# Reshaping a Two-Helix Minibinder for a Phage Terminase Small Subunit

## The starting design and how it sits

The target is a phage terminase small subunit, a protein that helps viruses of bacteria recognize their own DNA for packaging. The chain used here may be only one domain of it.

Target sequence: MAKKGRLTKDEKERLQEHAKLLYTRDNITIQKELAERVGVTEKTIGEWIKDLGWEKLKRNFVLTREEQLANLLDELEELNTAIKNKKEGERFADSKEANVRRFLIRDIKDLETKALLPEIISALTQFLDFVRRNDLSDAQMISKYVDSFIKSKLR

The binder is a 66-residue minibinder that meets the target through two helices.

Starting design: DIEDEYQDVKSQFQEYFGPSLKSVISDDDEDDEDALKDLKFLLSNQSRMLYYLKAYFDRQEADDDQ

Predicted structure:
């Protein structure tokens, strides 16, 4: 790859978005490595990280799910406390509070639930059977990766 | 109830295997060596996946006991 002259605005934006994804999503934070992968100077990478706030974006991307869960749990606790602090004989959720609590619990479960491991095992079993019917040798090879993947989730 | 959940998932899983096993066993026109290889893979795959399911539920039960 030979590079001459200055980047066009469109080329710079494309390279910048590529470097941004590598930094924030893939956690490739060594500036020399980023520069080599993207085809720009380390100085340019350093300026982008600083000027565009990529360290803050990386933290938010990586922690958004966990931070959202913590915030939802905090909000649920505050709602339950507010209900508990009502006047004696009125310590129950009204219809608005009941709806809010229901949505909070649903959102918490959605953030905590991924495909459960039994469902993953079932899907991979069916996939291996599909591959077997087409080519047994392929199924035997893929099965080794399937086993390793499942075992990694069990540890 | 973890044991009830395990039995439900196990039963659903075994319902999938029944037709596949019958297909392999009842294929009289194929080479016996090829049919045996298919059967061996299906039985091995079923055994390993049921072992992983049980390992998962055993871990869940141990966590609840702590």
């Amino acid at each position: 790859m030979a590079k001459k002259g200055r980047l066009t605005k469109d080329e710079k934006e494309r390279l910048q978005e590529h470097a941004k994804l590598l930094y924030t999503r893939d956690n490739i934070t060594i500036q020399k490595e980023l520069a080599e992968r993207v085809g720009v100077t380390e100085k340019t990478i350093g300026e982008w990280i600083k000027d565009l706030g990529w360290e803050k974006l990386k933290r938010n991307f990586v922690l958004t799910r966990e931070e959202q869960l913590a915030n939802l749990l905090d909000e649920l606790e505050e709602l339950n406390t507010a209900i508990k602090n009502k006047k004696e004989g009125e310590r129950f959720a009204d219809s608005k509070e009941a709806n809010v609590r229901r949505f909070l619990i649903r959102d918490i479960k959605d953030l905590e639930t991924k495909a459960l491991l039994p469902e993953i095992i079932s899907a991979l079993t069916q996939f291996l059977d599909f591959v077997r019917r087409n080519d047994l040798s392929d199924a035997q090879m893929i099965s080794k990766y399937v086993d390793s993947f499942i075992k990694s989730k069990l540890r | 109830d973890i044991e009830d959940e395990y039995q439900d998932v196990k039963s659903q899983f075994q319902e999938y295997f029944g037709p596949s096993l019958k297909s392999v066993i009842s294929d009289d026109d194929e080479d016996d060596e090829d049919a045996l290889k298919d059967l061996k893979f299906l039985l091995s795959n079923q055994s390993r996946m049921l072992y992983y399911l049980k390992a998962y539920f055993d871990r869940q039960e141990a966590d609840d006991d702590q």

In the modelled complex, helix 1 of the binder laid Phe13 and Phe17 against target Thr125, while Tyr16 and Ser20 hydrogen-bonded to target Asp129. Helix 2 supplied most of the interface. Near its beginning, Asp38 formed a salt bridge with target Arg132, and Phe41 filled a site lined by target Arg132, Leu136, Ala139, Gln140 and Ser143. Farther along, Arg48 and Tyr52 both engaged target Asp147, and Met49, Leu53, Tyr56 and Phe57 covered a largely nonpolar patch that included target Leu117, Pro118, Ile121 and Ile150. Arg59, near the end of the helix, reached the backbone of target Lys153 and Leu154.

Each round below changed one or two residues in the template, the best design so far. Structures and effects on binding alike were computed, not measured, and may be mistaken.

## Charged and polar contacts along both helices

Round 1 tested D38E + R48E, both in helix 2. The pair was predicted to be strongly deleterious, so the template stayed as it was. In the template, Asp38 paired with target Arg132, while Arg48 formed a salt bridge with target Asp147 and a hydrogen bond to Ser143. The model could not place the new side chains reliably. D38E kept its negative charge, but R48E set a negative charge near Asp147, and repulsion there is a plausible cause.

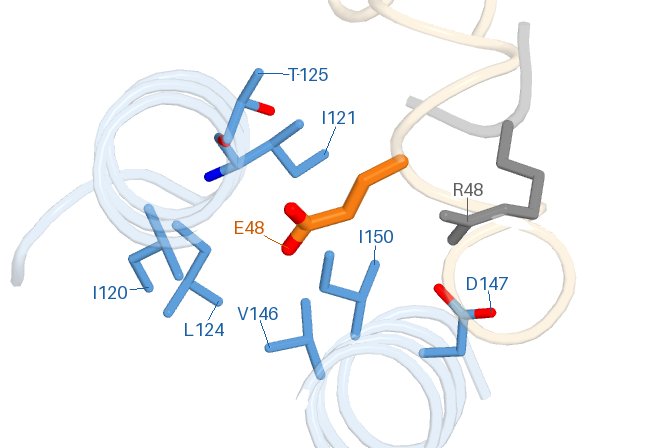
Close-up of R48E laid onto the template's pose, with the old side chain gray, the new one orange and target residues including Ile121, Asp147 and Ile150 blue. Each close-up shows one of several predicted models, with close polar atoms joined by dashes; the text goes by what most predictions agree on, which may be fewer bonds.

Round 2 tested D38M + Y52E, again in helix 2. It was predicted to be deleterious, and neither mutation was kept. Asp38 gave up its charge, and with it the means to form a salt bridge with target Arg132. Tyr52 had hydrogen-bonded to target Asp147 and rested against Ile150, Lys151 and Leu154. No dependable placement emerged for either replacement. Glutamate lacks tyrosine's ring and shares Asp147's negative charge, which may have contributed, though the pair does not separate the two effects.

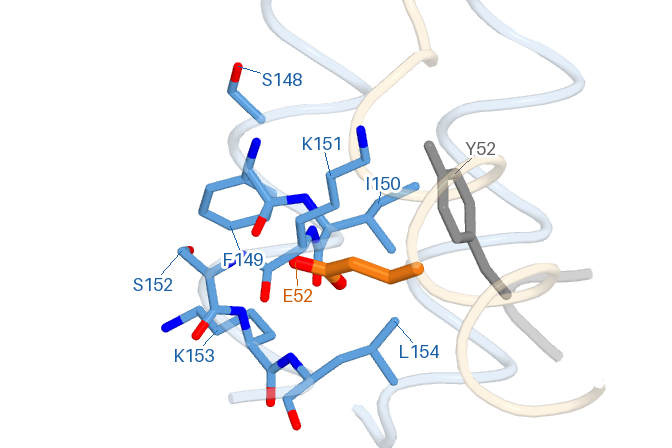
Close-up of Y52E laid onto the template's pose, near target residues Ile150, Lys151 and Leu154.

Round 3 tested Y16Q + R59Q, one mutation in each helix. Together they were predicted to destabilize the complex, and the template did not change. Tyr16 had contacted target Gln126 and Asp129, with a hydrogen bond to the latter. Arg59 had hydrogen-bonded to the backbone of target Lys153 and Leu154. The new contacts could not be modelled with confidence. Since glutamine can also form hydrogen bonds, the old contacts alone do not explain the result.

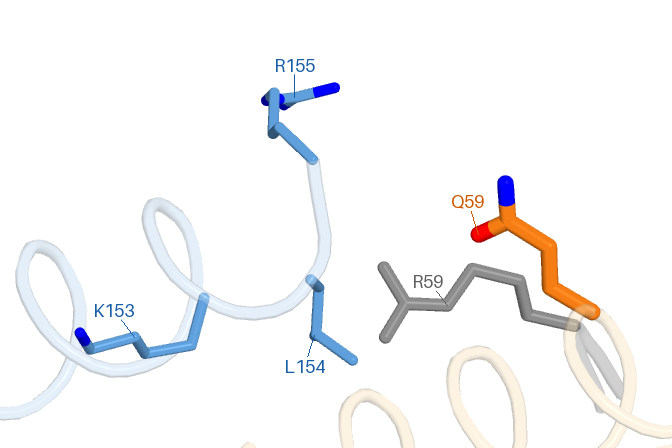
Close-up of R59Q laid onto the template's pose, near target residues Lys153, Leu154 and Arg155.

## The middle of helix 2

Round 4 tested N45L, midway along helix 2. This single mutation was predicted to be beneficial, and Leu45 was carried forward in the new template. Asn45 had made only slight contact with target Thr125 and Leu128, whereas Leu45 sat firmly against both. A nonpolar side chain probably suits this spot better than a polar amide, especially beside Leu128.

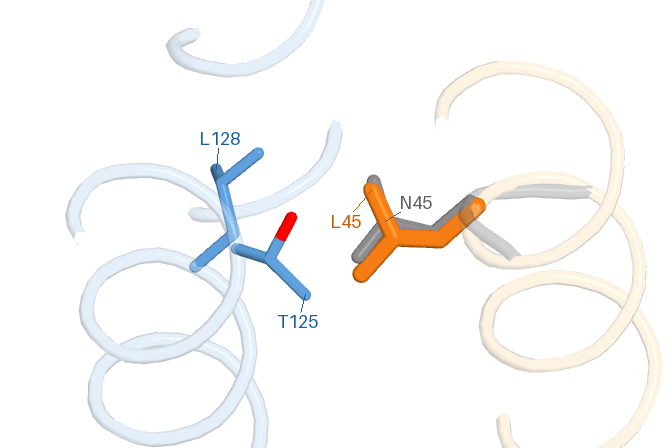
Close-up of N45L, with the old binder laid onto the new pose, near target residues Thr125 and Leu128.

Round 5 tested F41L + L45M on the same helix. The combination was predicted to destabilize the complex strongly and was dropped. Phe41 had covered five target residues, from Arg132 to Ser143, and Leu45 had just gained its hold on Thr125 and Leu128. Where the replacements would settle was unclear in the model. Leucine is smaller than phenylalanine and has no aromatic ring, so it may have left the Phe41 site underfilled, but the effect of L45M cannot be told apart.

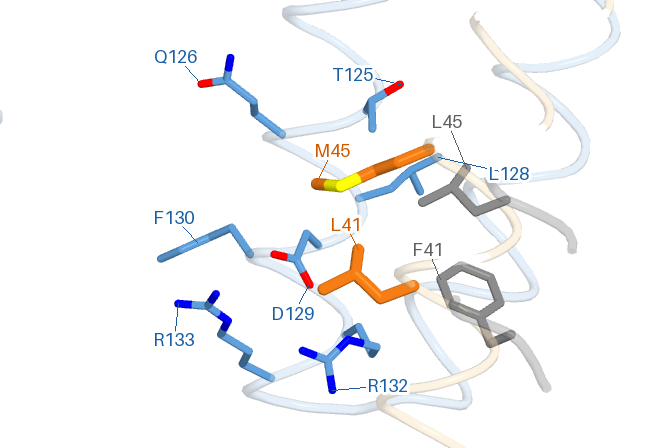
Close-up of F41L + L45M laid onto the template's pose, near target residues Thr125, Leu128, Asp129 and Arg132.

Round 6 tested D38H + K40A, near the start of helix 2. The prediction was strongly deleterious, and both positions reverted. Asp38 had both touched target Arg132 and formed a salt bridge with it; Lys40 had no lasting contact with the target. The modelled pose was too uncertain to show what His38 or Ala40 did. The known contacts therefore do not account for so large a loss, nor do they show which mutation caused it.

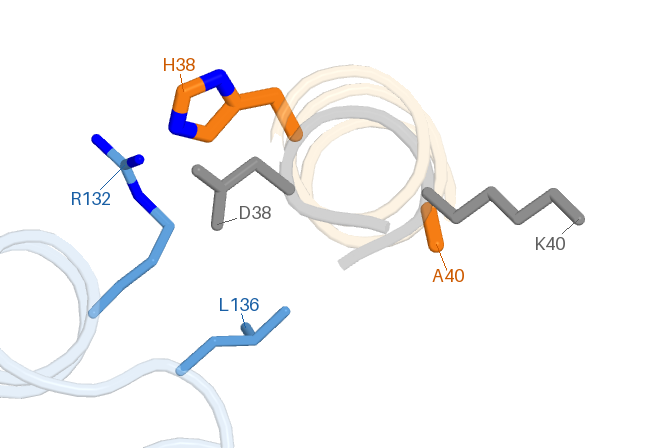
Close-up of D38H + K40A laid onto the template's pose, near target residues Arg132 and Leu136.

Round 7 tested R48F alone. It was predicted to be strongly deleterious, and Arg48 remained in the template. The template's arginine paired with target Asp147 and hydrogen-bonded to Ser143; Phe48 found no lasting contact, and the whole binder shifted in the model. Met49 gained a contact with target Thr125, without rescuing the prediction. Phenylalanine has no charge with which to answer Asp147, a likely reason for the loss, and here no second mutation clouds the comparison.

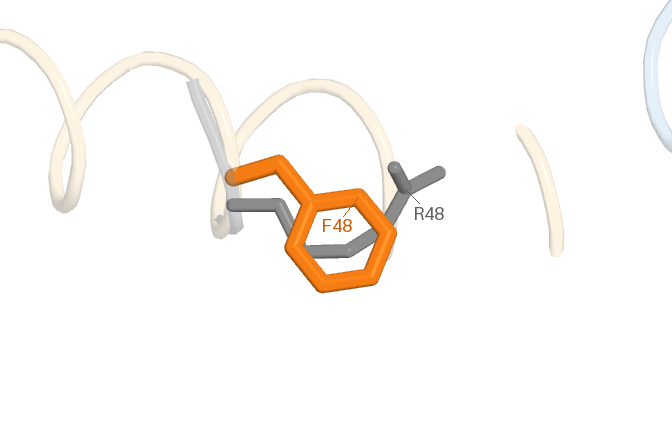
Close-up of R48F, with the old binder laid onto the new pose and no target residue close enough to be drawn.

## Helix 1 and the nonpolar patch

Round 8 tested F13H + S20E, both in helix 1. The pair was predicted to destabilize the complex strongly, leaving the template unchanged. Phe13 had rested against target Thr125, and Ser20 had hydrogen-bonded to target Asp129. Neither new side chain could be positioned with confidence. Glutamate would bring a second negative charge close to Asp129, so repulsion may have played a part; the more polar ring of His13 was not tested separately.

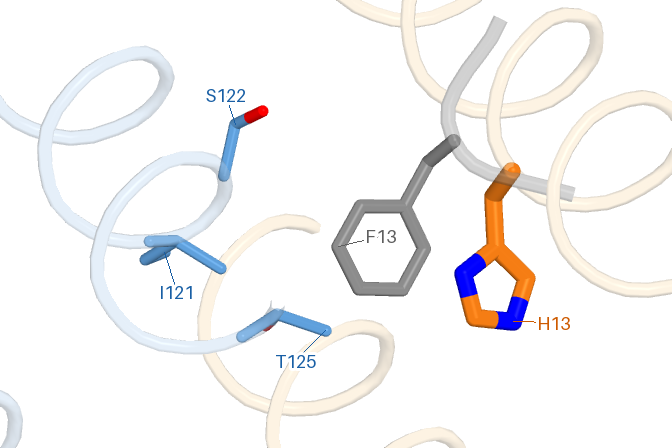
Close-up of F13H laid onto the template's pose, near target residues Ile121, Ser122 and Thr125.

Round 9 tested R48D + L53K in helix 2. It was predicted to be strongly deleterious, and the template kept Arg48 and Leu53. The first mutation replaced the positive partner of target Asp147 with a negative residue. The second replaced a leucine that had been lying against target Pro118 and Ile121. The model offered no reliable view of the new contacts. Like charges near Asp147 are a probable problem, though a charged lysine against a nonpolar surface could also have contributed.

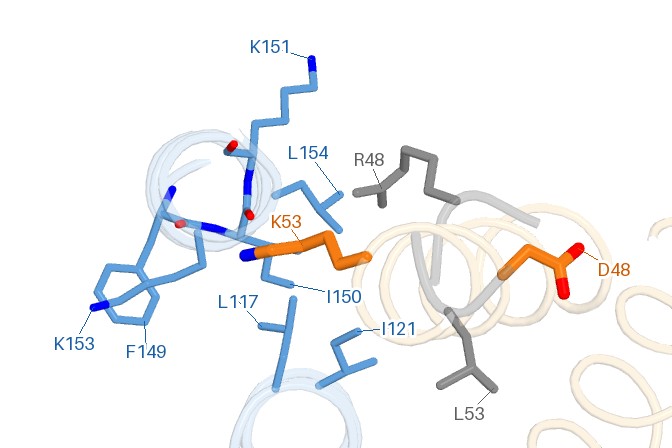
Close-up of R48D + L53K laid onto the template's pose, near target residues Leu117, Ile121, Ile150 and Leu154.

Round 10 tested Y16K + M49F, one mutation per helix. The outcome was predicted to be strongly deleterious, and neither was adopted. Tyr16 had touched target Thr125, Gln126 and Asp129 and hydrogen-bonded to Asp129, while Met49 had fitted against target Ile121 and Ile150. No trustworthy arrangement was available for the replacements. Lysine's charge is not an obvious mismatch for Asp129; the rigid ring of Phe49 may have fitted less well than flexible methionine, but the pair leaves this open.

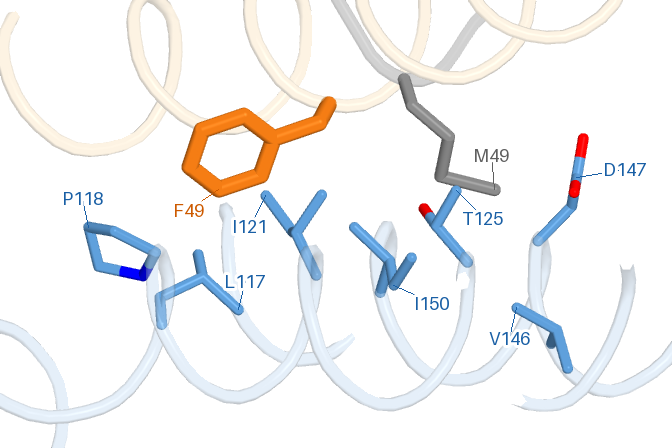
Close-up of M49F laid onto the template's pose, near target residues Pro118, Ile121, Thr125 and Ile150.

Round 11 tested V9E + F13S in helix 1. The two were predicted to be deleterious together, and the template was retained. Val9 had only grazed target Pro118, whereas Phe13 had a fuller contact with target Thr125. Neither replacement held a lasting contact. The binder also shifted, and Tyr16 lost its contacts with target Gln126 and Asp129, including the hydrogen bond. Serine is probably too small to replace Phe13's ring, although V9E may have added to the disruption.

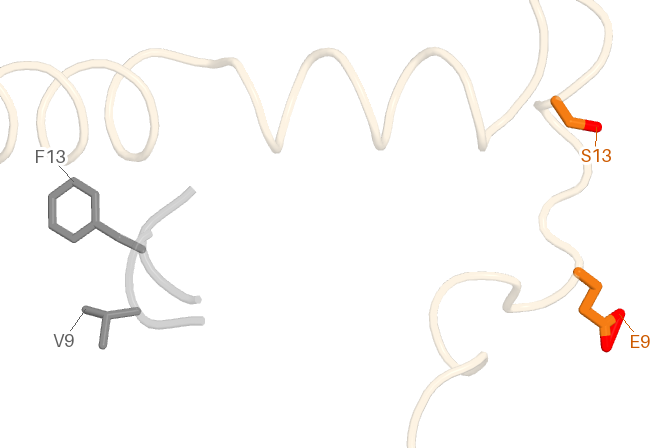
Close-up of V9E + F13S, with the old binder laid onto the new pose and no target residue close enough to be drawn.

## Leu45, Arg48 and their surroundings

Round 12 tested L45H by itself. It was predicted to destabilize the complex strongly, so Leu45 was kept. That leucine had sat against target Thr125 and Leu128; contacts for His45 could not be modelled with confidence. Histidine is more polar than leucine, which probably makes it a poorer neighbor for Leu128.

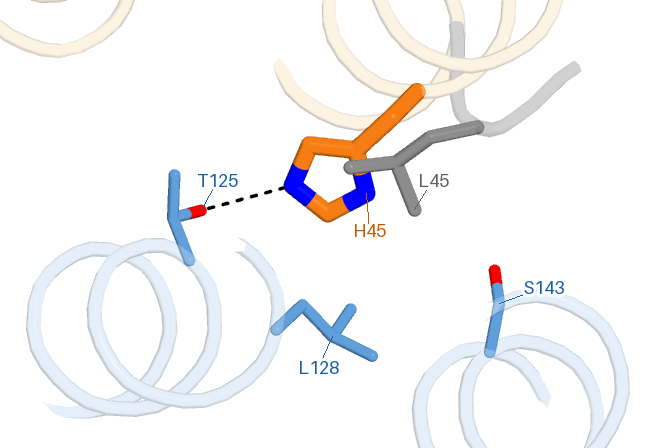
Close-up of L45H near target residues Thr125, Leu128 and Ser143.

Round 13 tested Q12M + R48L, one mutation in each helix. Their combined effect was predicted to be strongly deleterious, and both were discarded. Gln12 had no lasting target contact, and Met12 achieved only a slight one with target Ser122. Leu48 lost every contact Arg48 had made with Ser143 and Asp147. Phe13 gained Ser122, but Leu45 lost Thr125 and Arg59 lost its hydrogen bond to the backbone of Lys153. The missing positive charge at position 48 is the likeliest explanation.

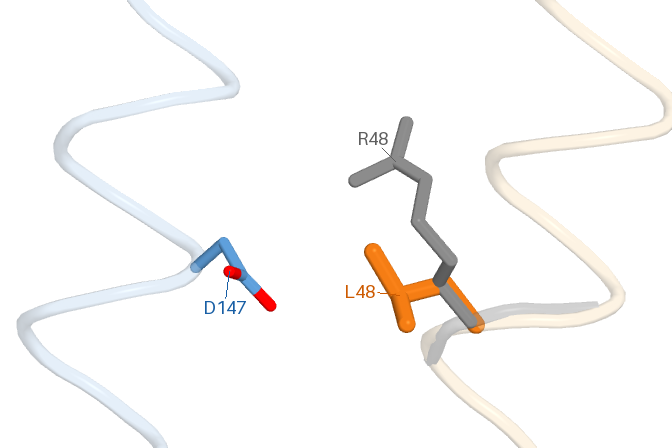
Close-up of R48L, with the old binder laid onto the new pose, near target residue Asp147.

## Phe13 and the leucines of helix 2

Round 14 tested V9T + F13Y in helix 1. It was predicted to be strongly deleterious, and the template stayed put. Val9 had made a marginal contact with target Pro118, and Phe13 a firmer one with Thr125. The placement of the new residues was unresolved. Tyrosine keeps the aromatic ring but adds a polar hydroxyl, which may be unwelcome here; V9T also added polarity, so the cause remains shared.

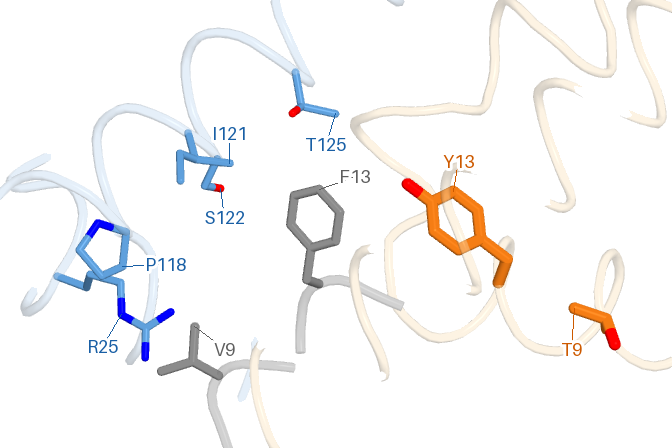
Close-up of V9T + F13Y laid onto the template's pose, near target residues Pro118, Ile121, Ser122 and Thr125.

Round 15 tested L42F, a single mutation in helix 2. It was predicted to be deleterious, and Leu42 was retained. The leucine had rested against target Arg132, but Phe42 made only faint contact with it. The larger, rigid ring was apparently a poorer fit than leucine's compact side chain.

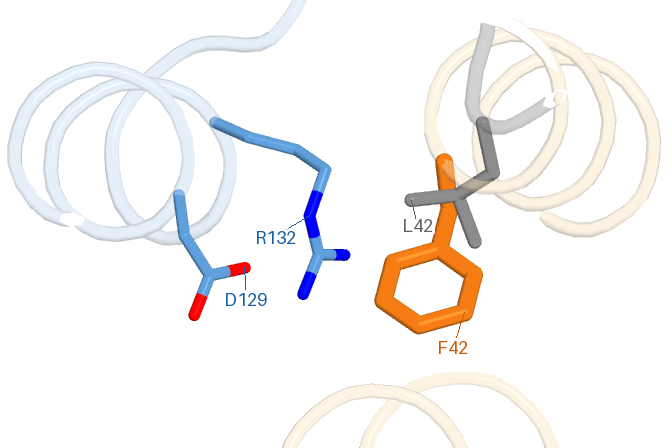
Close-up of L42F near target residues Asp129 and Arg132.

Round 16 tested L42E + L53P, both in helix 2. Together they were predicted to destabilize the complex strongly, and neither was kept. Leu42 had contacted target Arg132, and Leu53 had lain against Pro118 and Ile121. The model did not settle on new contacts. Glutamate could in principle attract Arg132, so charge does not readily explain the loss; proline, which fits poorly inside a helix, may have disturbed helix 2.

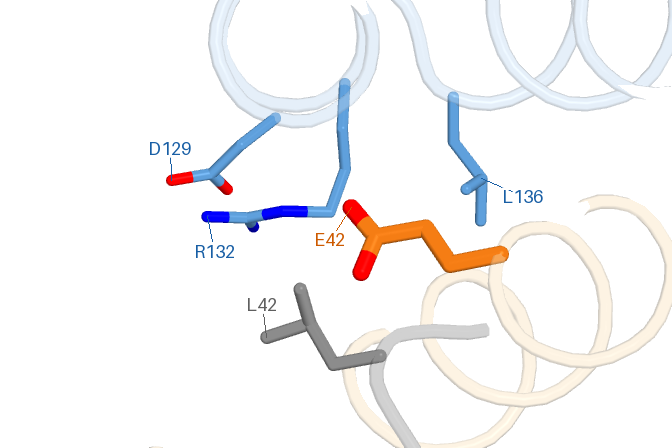
Close-up of L42E laid onto the template's pose, near target residues Asp129, Arg132 and Leu136.

## Polar positions on both helices

Round 17 tested Y16Q + D38H, one mutation in each helix. The pair was predicted to be beneficial, and both entered the template. Gln16 gave up Tyr16's contacts with target Thr125 and Asp129, but hydrogen-bonded to Ser122, including its backbone, and still touched Gln126. His38 exchanged Asp38's salt bridge with target Arg132 for a hydrogen bond and also reached Leu136. Both replacements can hydrogen-bond, which may be how the polar contacts were rebuilt. Each mutation had earlier failed with a different partner, so neither earns the credit alone.

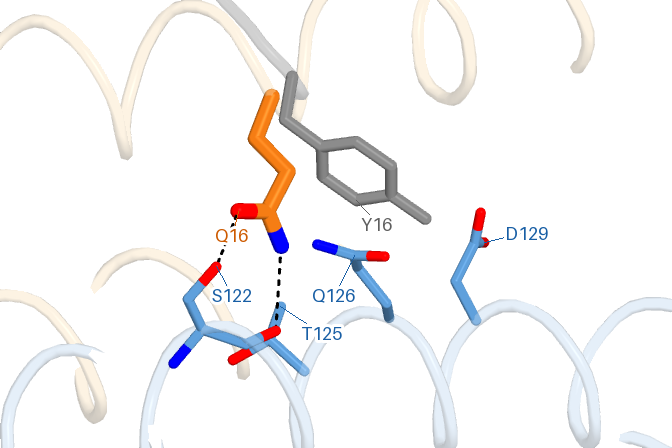
Close-up of Y16Q near target residues Ser122, Thr125, Gln126 and Asp129.

Round 18 tested S20Q + R59Q, again one per helix. This combination was predicted to stabilize the complex, and both mutations were carried forward. Ser20 had hydrogen-bonded to target Asp129 and Arg133; Gln20 kept only a packing contact with Asp129. Arg59 had bonded to the backbone of Lys153 and Leu154, while Gln59 rested against Leu154 and Arg155. Elsewhere, Phe13 gained Ile121 and Ser122, and Gln16 regained Thr125 but lost its hydrogen bond to the Ser122 backbone. Phe17 lost Thr125. With contacts both won and lost, the cause is unclear, though Phe13's broader contact may have helped.

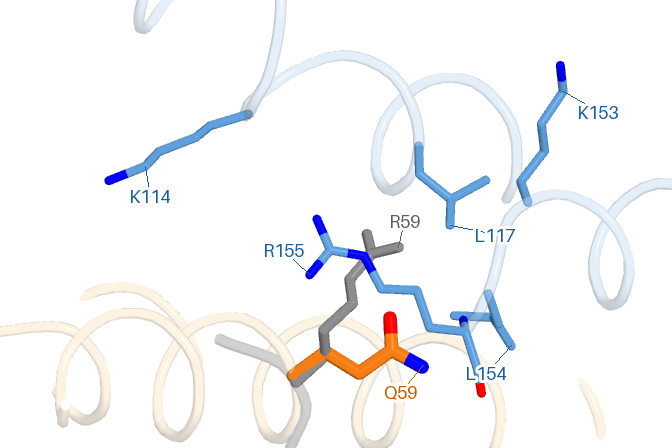
Close-up of R59Q near target residues Leu117, Lys153, Leu154 and Arg155.

## The final design

The last template was the overall best. It combined Y16Q, S20Q, D38H, N45L and R59Q, and was predicted to be far more favorable than the starting design, with a confidently modelled interface.

Final design: DIEDEYQDVKSQFQEQFGPQLKSVISDDDEDDEDALKHLKFLLSLQSRMLYYLKAYFDQQEADDDQ

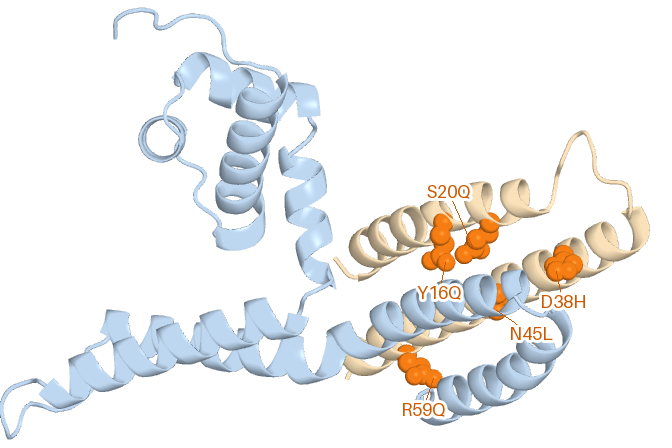
The whole final complex, with the target pale blue, the binder pale orange and the side chains that differ from the start shown as orange spheres.

## What this target wants from a binder

The predictions favor a positive charge at binder position 48, facing target Asp147. Glutamate, aspartate, phenylalanine and leucine were all strongly deleterious there, and R48F showed the loss on its own. Nearby, Tyr52 also engages Asp147; its one replacement, glutamate, fared badly, but alongside D38M.

Position 45 favors a leucine beside target Thr125 and Leu128. Asparagine was weaker and histidine much worse, each in a single-mutation comparison. Position 42 also favors leucine over phenylalanine against target Arg132.

Nonpolar or aromatic side chains appear to suit positions 13, 41, 49 and 53, which meet the target's Thr125, the Arg132 to Ser143 site, and the patch around Pro118, Ile121 and Ile150. Every replacement tried at these positions was deleterious, but always with a second mutation, so this lesson is less certain.

Positions 16, 20, 38 and 59 can accept uncharged polar or weakly basic side chains: glutamine at three of them and histidine at 38. Their value depends on context, because Y16Q, D38H and R59Q each failed in one pairing and were kept in another.

The predictions advise against negative charge near target Asp147 and, more tentatively, near Asp129. They also caution against polar groups at position 45 and, with less certainty, proline within helix 2.